The target is a DUF1902 domain-containing protein from Streptomyces.

Target sequence: MATTTYWTWIVECDEPGTGRRIASEGEVLAPLDATEQEIRQRLFPDLTAELQRRYGAGFQVEDLAPSCRFDRK

Starting nanobody, numbered sequentially along its chain: EVQLQASGGGFVQPGGSLRLSCAASGATFSTGVVGWFRQAPGKEREFVSAIDWDDGDEHYYADSVKGRFTISRDNSKNTVYLQMNSLRAEDTATYYCAWSTGYIFRNGADYWGQGTQVTVSS

This is the structural model for those sequences.
């Protein structure tokens, strides 16, 4: 029995103010009992930092939550 | 101090094989997940493969490497291996191993190794 879960995730949205298309996707392995909300809380700070490096320091974390989808595999 | 040592990289022709190793010192891989990530110049680091140390030796692979790469472990040597077969030019990258007792993803793990270079070229 696995003690880890494997998830893919995708973020697709338009950057506020500019309308620039933001797209990113990846994978995460998480503890067996992790909820999607706990995974989001763990992932988003680092994902936001990555997107800020790519799209500029003005990119804001709060814009990701409604546009991020997780798929447990 | 926990340290991860990745090794086994090199130069190989397309279709060739290499075996990467990731050994831990300062702690034992007794719990959690060990994974391999890679980064080519100008690209983001990406997931390659991972093994759940705790139960069933659960193995995970990115779609781009399934059927060609095999992750395994040797508990007595505190080491994880990545056997890479049928190598292609697009597999050229620095390969990093990482270990975490909880979450692991391309930008986050409890411990990261320094990386080992794999170059696939004619």
């Amino acid at each position: 029995m696995a003690t880890t879960t494997y998830w893919t995730w995708i973020v697709e949205c338009d950057e506020p103010g500019t309308g620039r298309r933001i797209a990113s996707e990846g994978e995460v392995l998480a503890p067996l009992d992790a909820t999607e909300q706990e995974i989001r809380q763990r992932l988003f700070p680092d994902l936001t930092a990555e997107l800020q490096r790519r799209y500029g320091a003005g990119f804001q974390v709060e814009d990701l939550a409604p546009s991020c989808r997780f798929d447990r595999k | 101090e926990v340290q991860l040592q990745a090794s086994g990289g090199g130069f190989v022709q397309p279709g060739g094989s290499l075996r990467l190793s990731c050994a831990a010192s300062g702690a034992t891989f007794s719990t959690g997940v060990v994974g391999w990530f890679r980064q080519a110049p100008g690209k983001e680091r990406e997931f390659v493969s991972a093994i759940d140390w705790d139960d069933g030796d659960e193995h995970y692979y990115a779609d781009s490497v399934k059927g060609r790469f095999t992750i395994s472990r040797d508990n007595s040597k505190n080491t994880v291996y990545l056997q890479m077969n049928s190598l292609r030019a697009e597999d050229t990258a620095t390969y990093y191993c990482a270990w975490s007792t909880g979450y692991i993803f391309r930008n986050g793990a409890d411990y990261w190794g320094q990386g080992t270079q794999v170059t696939v070229s004619s």

All structures and binding effects described here are computed predictions, and none has been measured.

What does Gly102Val + Asn107Trp do in the nanobody's CDR3 loop? Predicted affinity is far lower than for the starting design, which remains the parent sequence. Gly102 only grazes the target's Leu29, Ala30 and Pro31, while Asn107 hydrogen bonds to its Glu50. Both replacements add bulk, but the variant has no reliable pose, and the two effects cannot be separated.

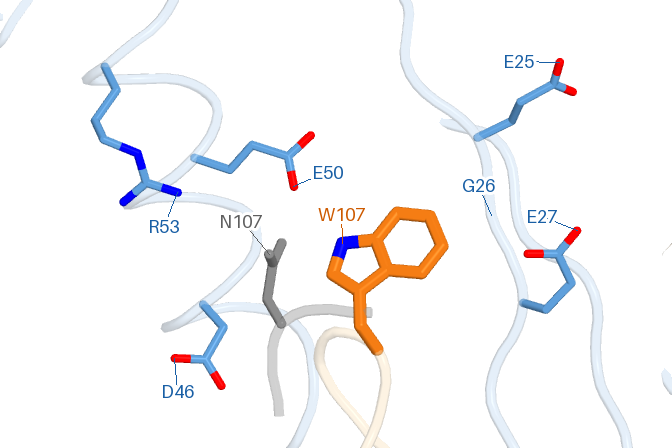
Asn107Trp overlaid on the parent's pose near target Glu27, Asp46 and Glu50, with the old side chain gray, the new one orange and target residues blue. Here and below, any dashes link polar atoms that lie close in one sampled model; the discussion ignores those that don't recur across predictions.

How does Gly102Leu fare by itself? It is expected to hurt badly, and no convincing complex forms in the model. Glycine's light contact with target residues 29 to 31 need not mean there is a cavity to fill. The loop may depend on its small size, or on backbone angles that other residues adopt poorly.

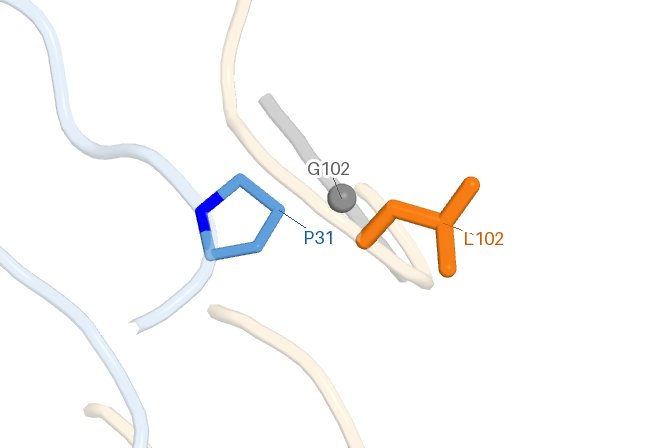
Gly102Leu overlaid on the parent's pose beside target Pro31.

And Phe105Ile + Asn107Lys, further along CDR3? This pair is far inferior by the score. In the parent, Phe105 rests against the target's hydrophobic Val28 and Leu43, and Asn107 bonds to its Glu50. Lysine might seem a natural partner for that glutamate, but the variant's placement is too uncertain to show a salt bridge or to implicate either mutation.

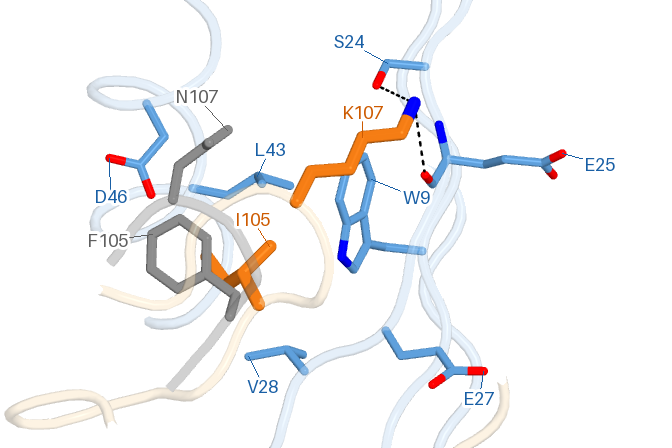
Phe105Ile + Asn107Lys with target Trp9, Glu27, Val28, Leu43 and Asp46.

What happens with Tyr103Ile? Predicted affinity drops sharply, leaving no dependable pose. This CDR3 tyrosine spreads across the target's Ala30, Pro31, Ala34, Ile39 and Arg42. Isoleucine is hydrophobic but shorter and branched near the backbone, so it probably cannot cover the same surface as a flat ring.

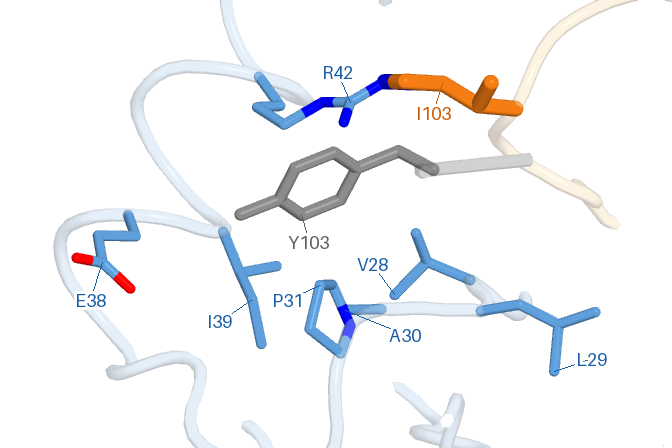
Tyr103Ile with target Ala30, Pro31, Ile39 and Arg42.

Where does Asp52Arg + Ile104Tyr lead? To a much lower predicted affinity and an unresolved binding mode. Asp52, in CDR2, hydrogen bonds to the backbone and side chains of the target's Thr3 and Thr4. Ile104, in CDR3, lies against target Leu29 and pairs with it backbone to backbone. Reversing the first residue's charge or enlarging the second could each disturb these close fits.

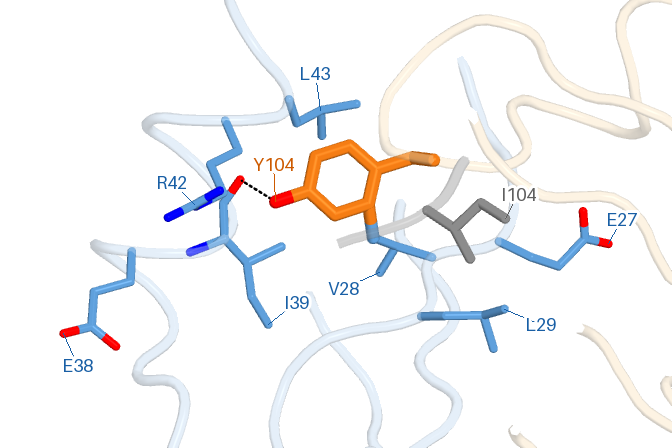
Ile104Tyr with target Val28, Leu29, Ile39 and Leu43.

What is the effect of Glu58Thr in CDR2? It is expected to help, and the variant becomes the parent sequence. Threonine touches the target's Ala2 just as glutamate did. Nearby, the binder's Asp52 gains contact with Ala2 and its Asp54 gains a hydrogen bond to target Thr3. Removing a long, negative side chain from an already acidic loop may let these neighbours settle against the target's N-terminus.

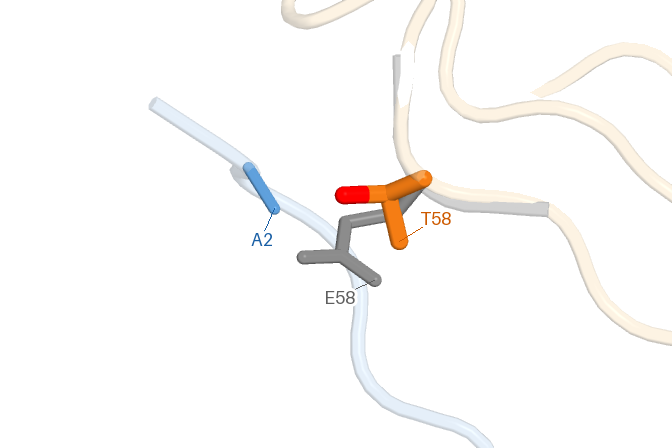
Glu58Thr beside target Ala2.

How does Ala50Met + Gly102Tyr compare with this parent? It is far inferior by the score and cannot be placed with confidence. Ala50, in CDR2, sits against the target's Leu29, which Gly102 also brushes. Crowding is plausible and would fit the earlier Gly102Leu result, though methionine's own effect is unknown.

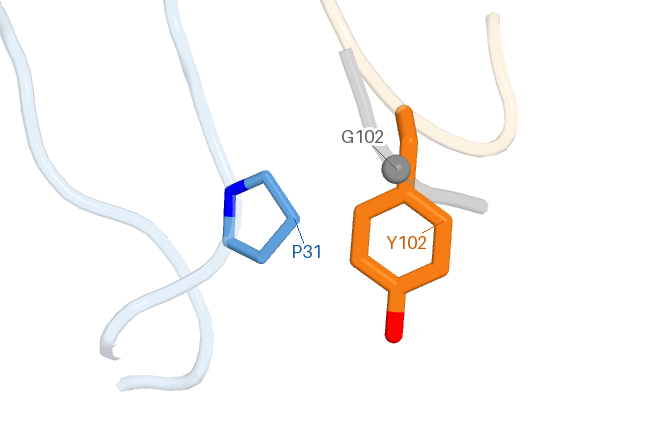
Gly102Tyr beside target Pro31.

What comes of Asp55Arg in CDR2? Predicted affinity is much lower, with no trustworthy pose. Asp55 touches the target's Met1 and Ala2 and hydrogen bonds to the Met1 backbone. A short carboxylate suits the exposed backbone NH groups at the start of a chain, whereas arginine is long, positive and unable to accept such bonds with its side chain.

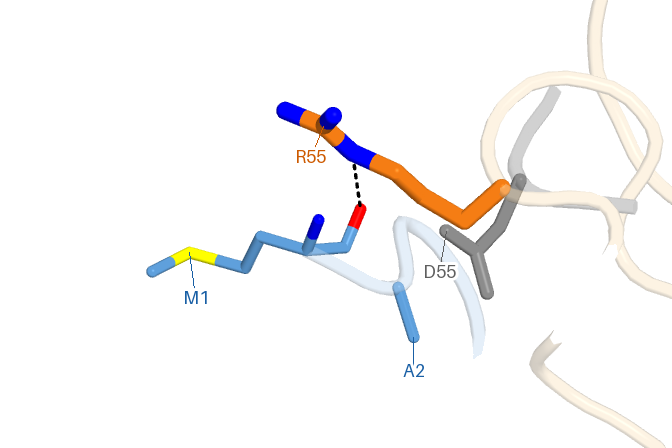
Asp55Arg with target Met1 and Ala2.

What about Ile104Met in CDR3? Predicted affinity is higher, so the mutation joins Glu58Thr in the parent sequence. Methionine keeps both the backbone hydrogen bond and the packing with target Leu29, and the binder's framework Tyr60 gains a hydrogen bond to target Thr4. A flexible, unbranched side chain may fit more easily here, but the unchanged local contacts do not explain the gain.

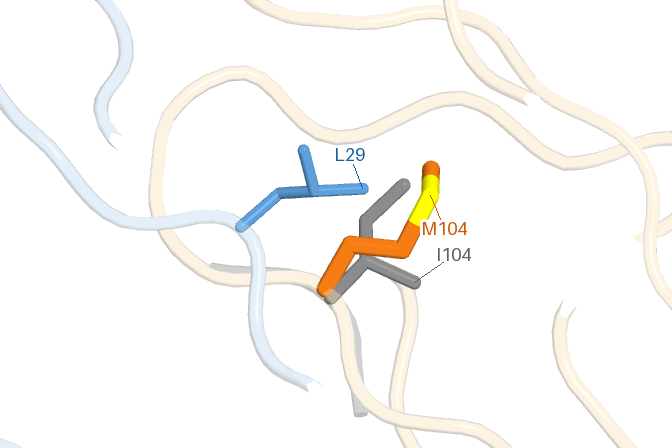
Ile104Met beside target Leu29.

How does Asp52Leu + Tyr103Phe turn out? It is expected to hurt a great deal. Phe103 retains the tyrosine's contacts and adds target Glu38. Leu52 still touches target Ala2 and Thr4 but loses the hydrogen bonds to Thr3 and Thr4, and the binder's Asp55 and Thr58 lose their contacts with the N-terminus. That pattern points toward position 52, although this round does not isolate it.

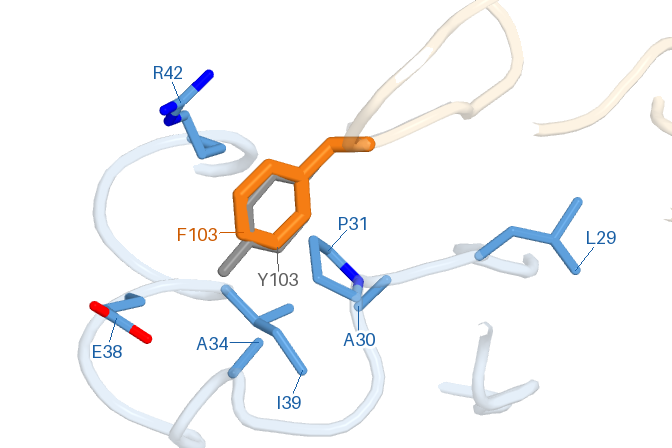
Tyr103Phe with target Ala30, Pro31, Ala34, Glu38, Ile39 and Arg42.

What does the model make of Tyr103Arg? The variant is far inferior by the score and has no settled pose. Tyrosine covers a largely nonpolar target patch running from Ala30 to Ile39, with Arg42 alongside. Arginine gives up the ring and would bring like charges together, either of which could account for the loss.

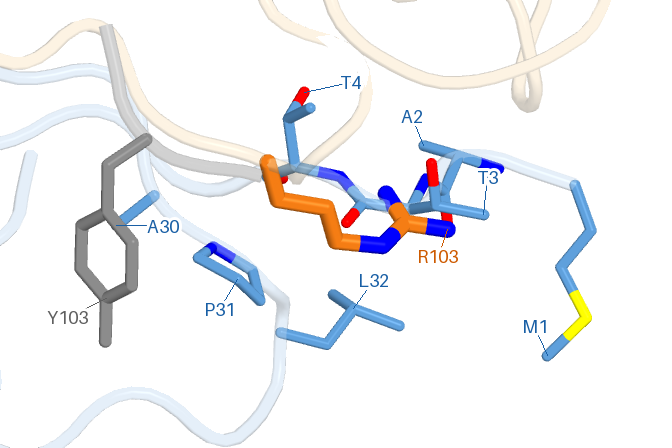
Tyr103Arg overlaid on the parent's pose, with target Met1 to Thr4 and Ala30 to Leu32.

How does Asp52Phe perform alone? Predicted affinity falls steeply, and the model finds no reliable docking. The parent's aspartate hydrogen bonds to the backbone of target Thr3 and Thr4 and to the Thr4 side chain. A phenyl ring can replace none of these bonds and needs more room.

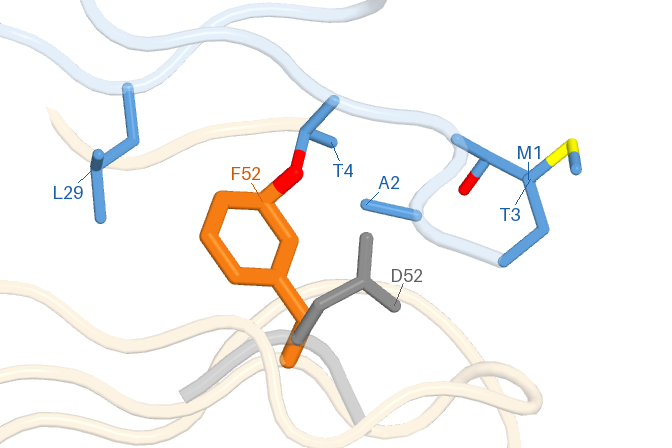
Asp52Phe with target Met1 to Thr4 and Leu29.

And Asp52Lys at the same site? It too is expected to hurt severely, with the pose left uncertain. Lysine is polar, but its side chain donates hydrogen bonds where aspartate accepts them. The backbone at target Thr3 and Thr4 appears to call for a compact acceptor, so polarity alone is not enough.

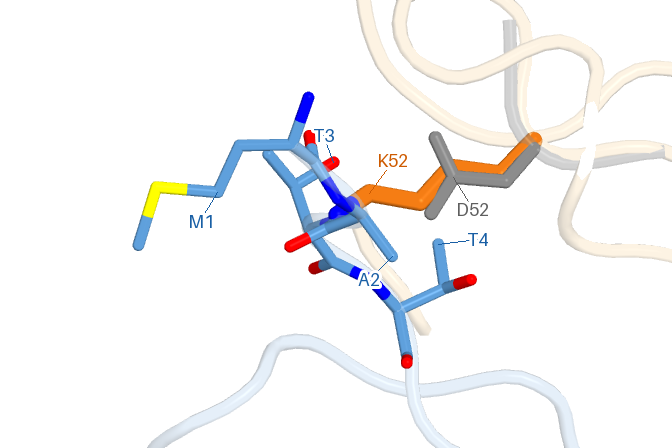
Asp52Lys overlaid on the parent's pose near target Met1 to Thr4.

What follows from Asp52Ser + Asp55Arg? Predicted affinity is far lower, and no credible pose emerges. The pair removes two carboxylates that bond to the target's backbone between Ala2 and Thr4. Since Asp55Arg was already damaging alone in an earlier parent, this round says little about serine itself.

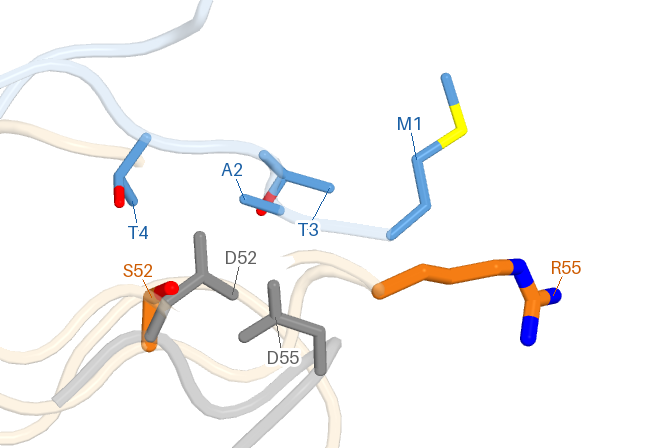
Asp52Ser + Asp55Arg overlaid on the parent's pose near target Met1 to Thr4.

How does Asp52Trp + Asn107Tyr rank? By the score, it is greatly inferior to the parent. Trp52 touches target Thr3 and Thr4 and keeps a hydrogen bond to Thr4, but the bonds to their backbone disappear. Tyr107 merely leans on target Glu50, where asparagine made a hydrogen bond. Both sites trade polar bonds for bulk, and either may contribute.

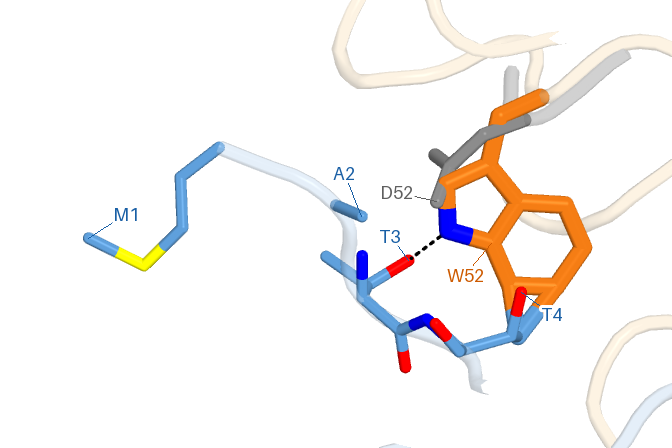
Asp52Trp with target Met1 to Thr4.

What does Gly32Leu + Asp55Phe bring? A large expected loss of affinity. Gly32, in CDR1, skims target Thr4, while leucine finds no stable partner. Phe55 lies against target Pro31 and Glu38, leaving the aspartate's site at Met1 and Ala2, and the binder's Asp52 and Asp54 lose contacts with Thr4 and Thr3. CDR2 seems to be displaced from the N-terminus, though either mutation could be the cause.

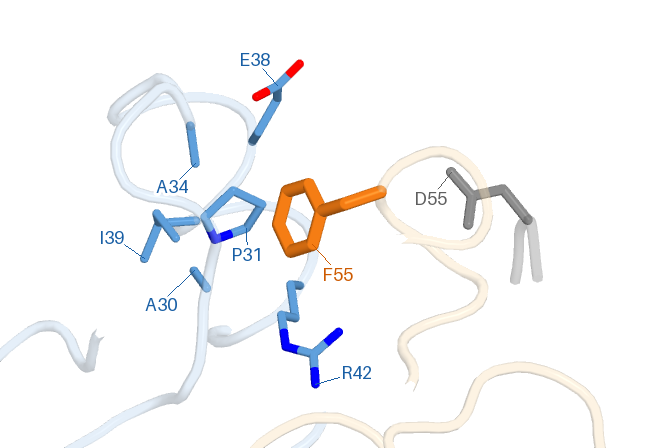
Asp55Phe, with the parent overlaid on the new pose, near target Pro31, Glu38 and Arg42.

What changes with Phe105Leu + Gly108Asp in CDR3? Predicted affinity is higher, and both mutations enter the parent sequence. Leu105 keeps the phenylalanine's contacts with target Val28, Arg42 and Leu43, giving up Ile39. Gly108 hardly reached target Asp46, whereas Asp108 forms a salt bridge with Arg42.

The binder's Arg106 also leaves target Trp9 and Glu25 and gains a salt bridge to Asp46, while framework Tyr61 adds a backbone hydrogen bond to target Tyr6. Better charge pairing with the target's helix is a plausible explanation, but neither mutation can be credited alone.

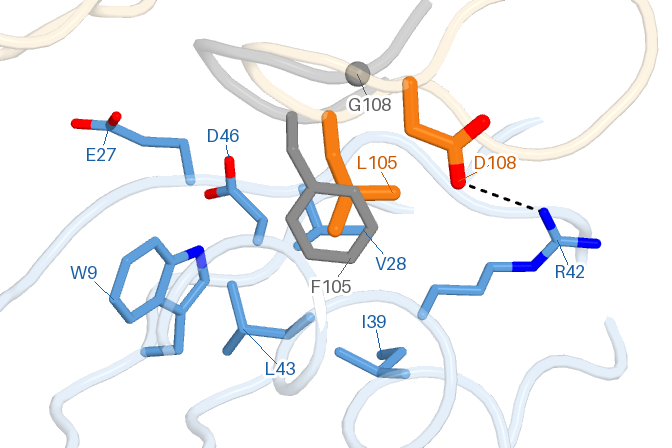
Phe105Leu + Gly108Asp with target Val28, Ile39, Arg42, Leu43 and Asp46.

What is the result of Arg106Ile? It is expected to hurt considerably. This CDR3 arginine forms salt bridges with the target's Asp46 and Glu50, which isoleucine scarcely contacts. The binder's Asn107 also loses its hydrogen bond to Asp46. Small packing gains at binder positions 103 and 104 apparently cannot make up for leaving this acidic patch without its positive partner.

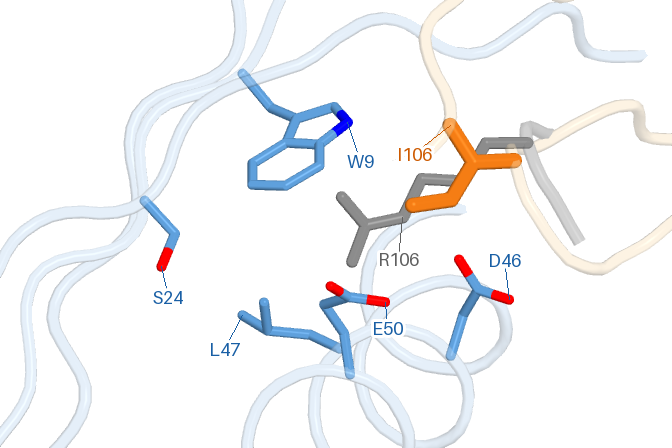
Arg106Ile with target Trp9, Asp46, Leu47 and Glu50.

How does Thr58Gln + Met104Tyr fare? Predicted affinity is much lower, and the pose is unreliable. In the parent, Thr58 touches target Ala2 and Met104 pairs with the Leu29 backbone. Glutamine restores a longer side chain and tyrosine adds a rigid ring. Both variants containing Tyr104 do poorly, but each carries a second mutation, so the cause stays open.

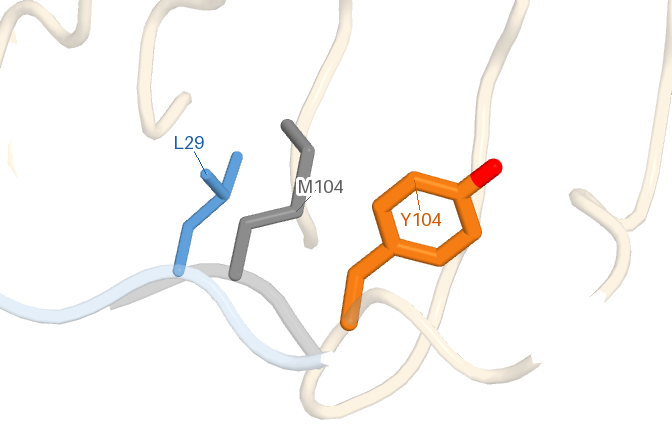
Met104Tyr beside target Leu29.

Which design comes out best overall? The one carrying Glu58Thr + Ile104Met + Phe105Leu + Gly108Asp, which has a confidently modelled interface and a far higher predicted affinity than the starting nanobody.

Final sequence: EVQLQASGGGFVQPGGSLRLSCAASGATFSTGVVGWFRQAPGKEREFVSAIDWDDGDTHYYADSVKGRFTISRDNSKNTVYLQMNSLRAEDTATYYCAWSTGYMLRNDADYWGQGTQVTVSS

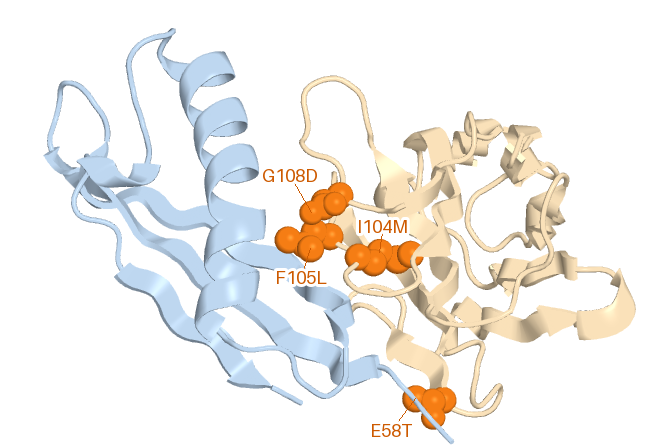
The whole final complex, with the target pale blue, the binder pale orange and side chains that differ from the start as orange spheres.

What, then, does this target want from a binder? At its N-terminus, from Met1 to Thr4, the predictions favor short hydrogen-bond acceptors in CDR2. That means keeping Asp52 and Asp55, with Asp54 bonding to Thr3 and threonine preferred over glutamate at 58. The binder's framework Phe47, Tyr60 and Tyr61 extend the interface over target Tyr6, Glu27 and Leu29.

In CDR3, the predictions favor glycine at 102, tyrosine at 103 over the target's Pro31 patch, and methionine at 104 paired with the Leu29 backbone. Leucine at 105 covers target Val28 and Leu43 when combined with Asp108. Along the target's helix they favor complementary partners: Arg106 for Asp46 and Glu50, Asn107 for Asp46, and Asp108 for Arg42.

The changes to avoid, by these predictions, are bulk at 102, loss of the ring at 103, positive charge at 52 or 55, and hydrophobic replacements for Asp52 or Arg106.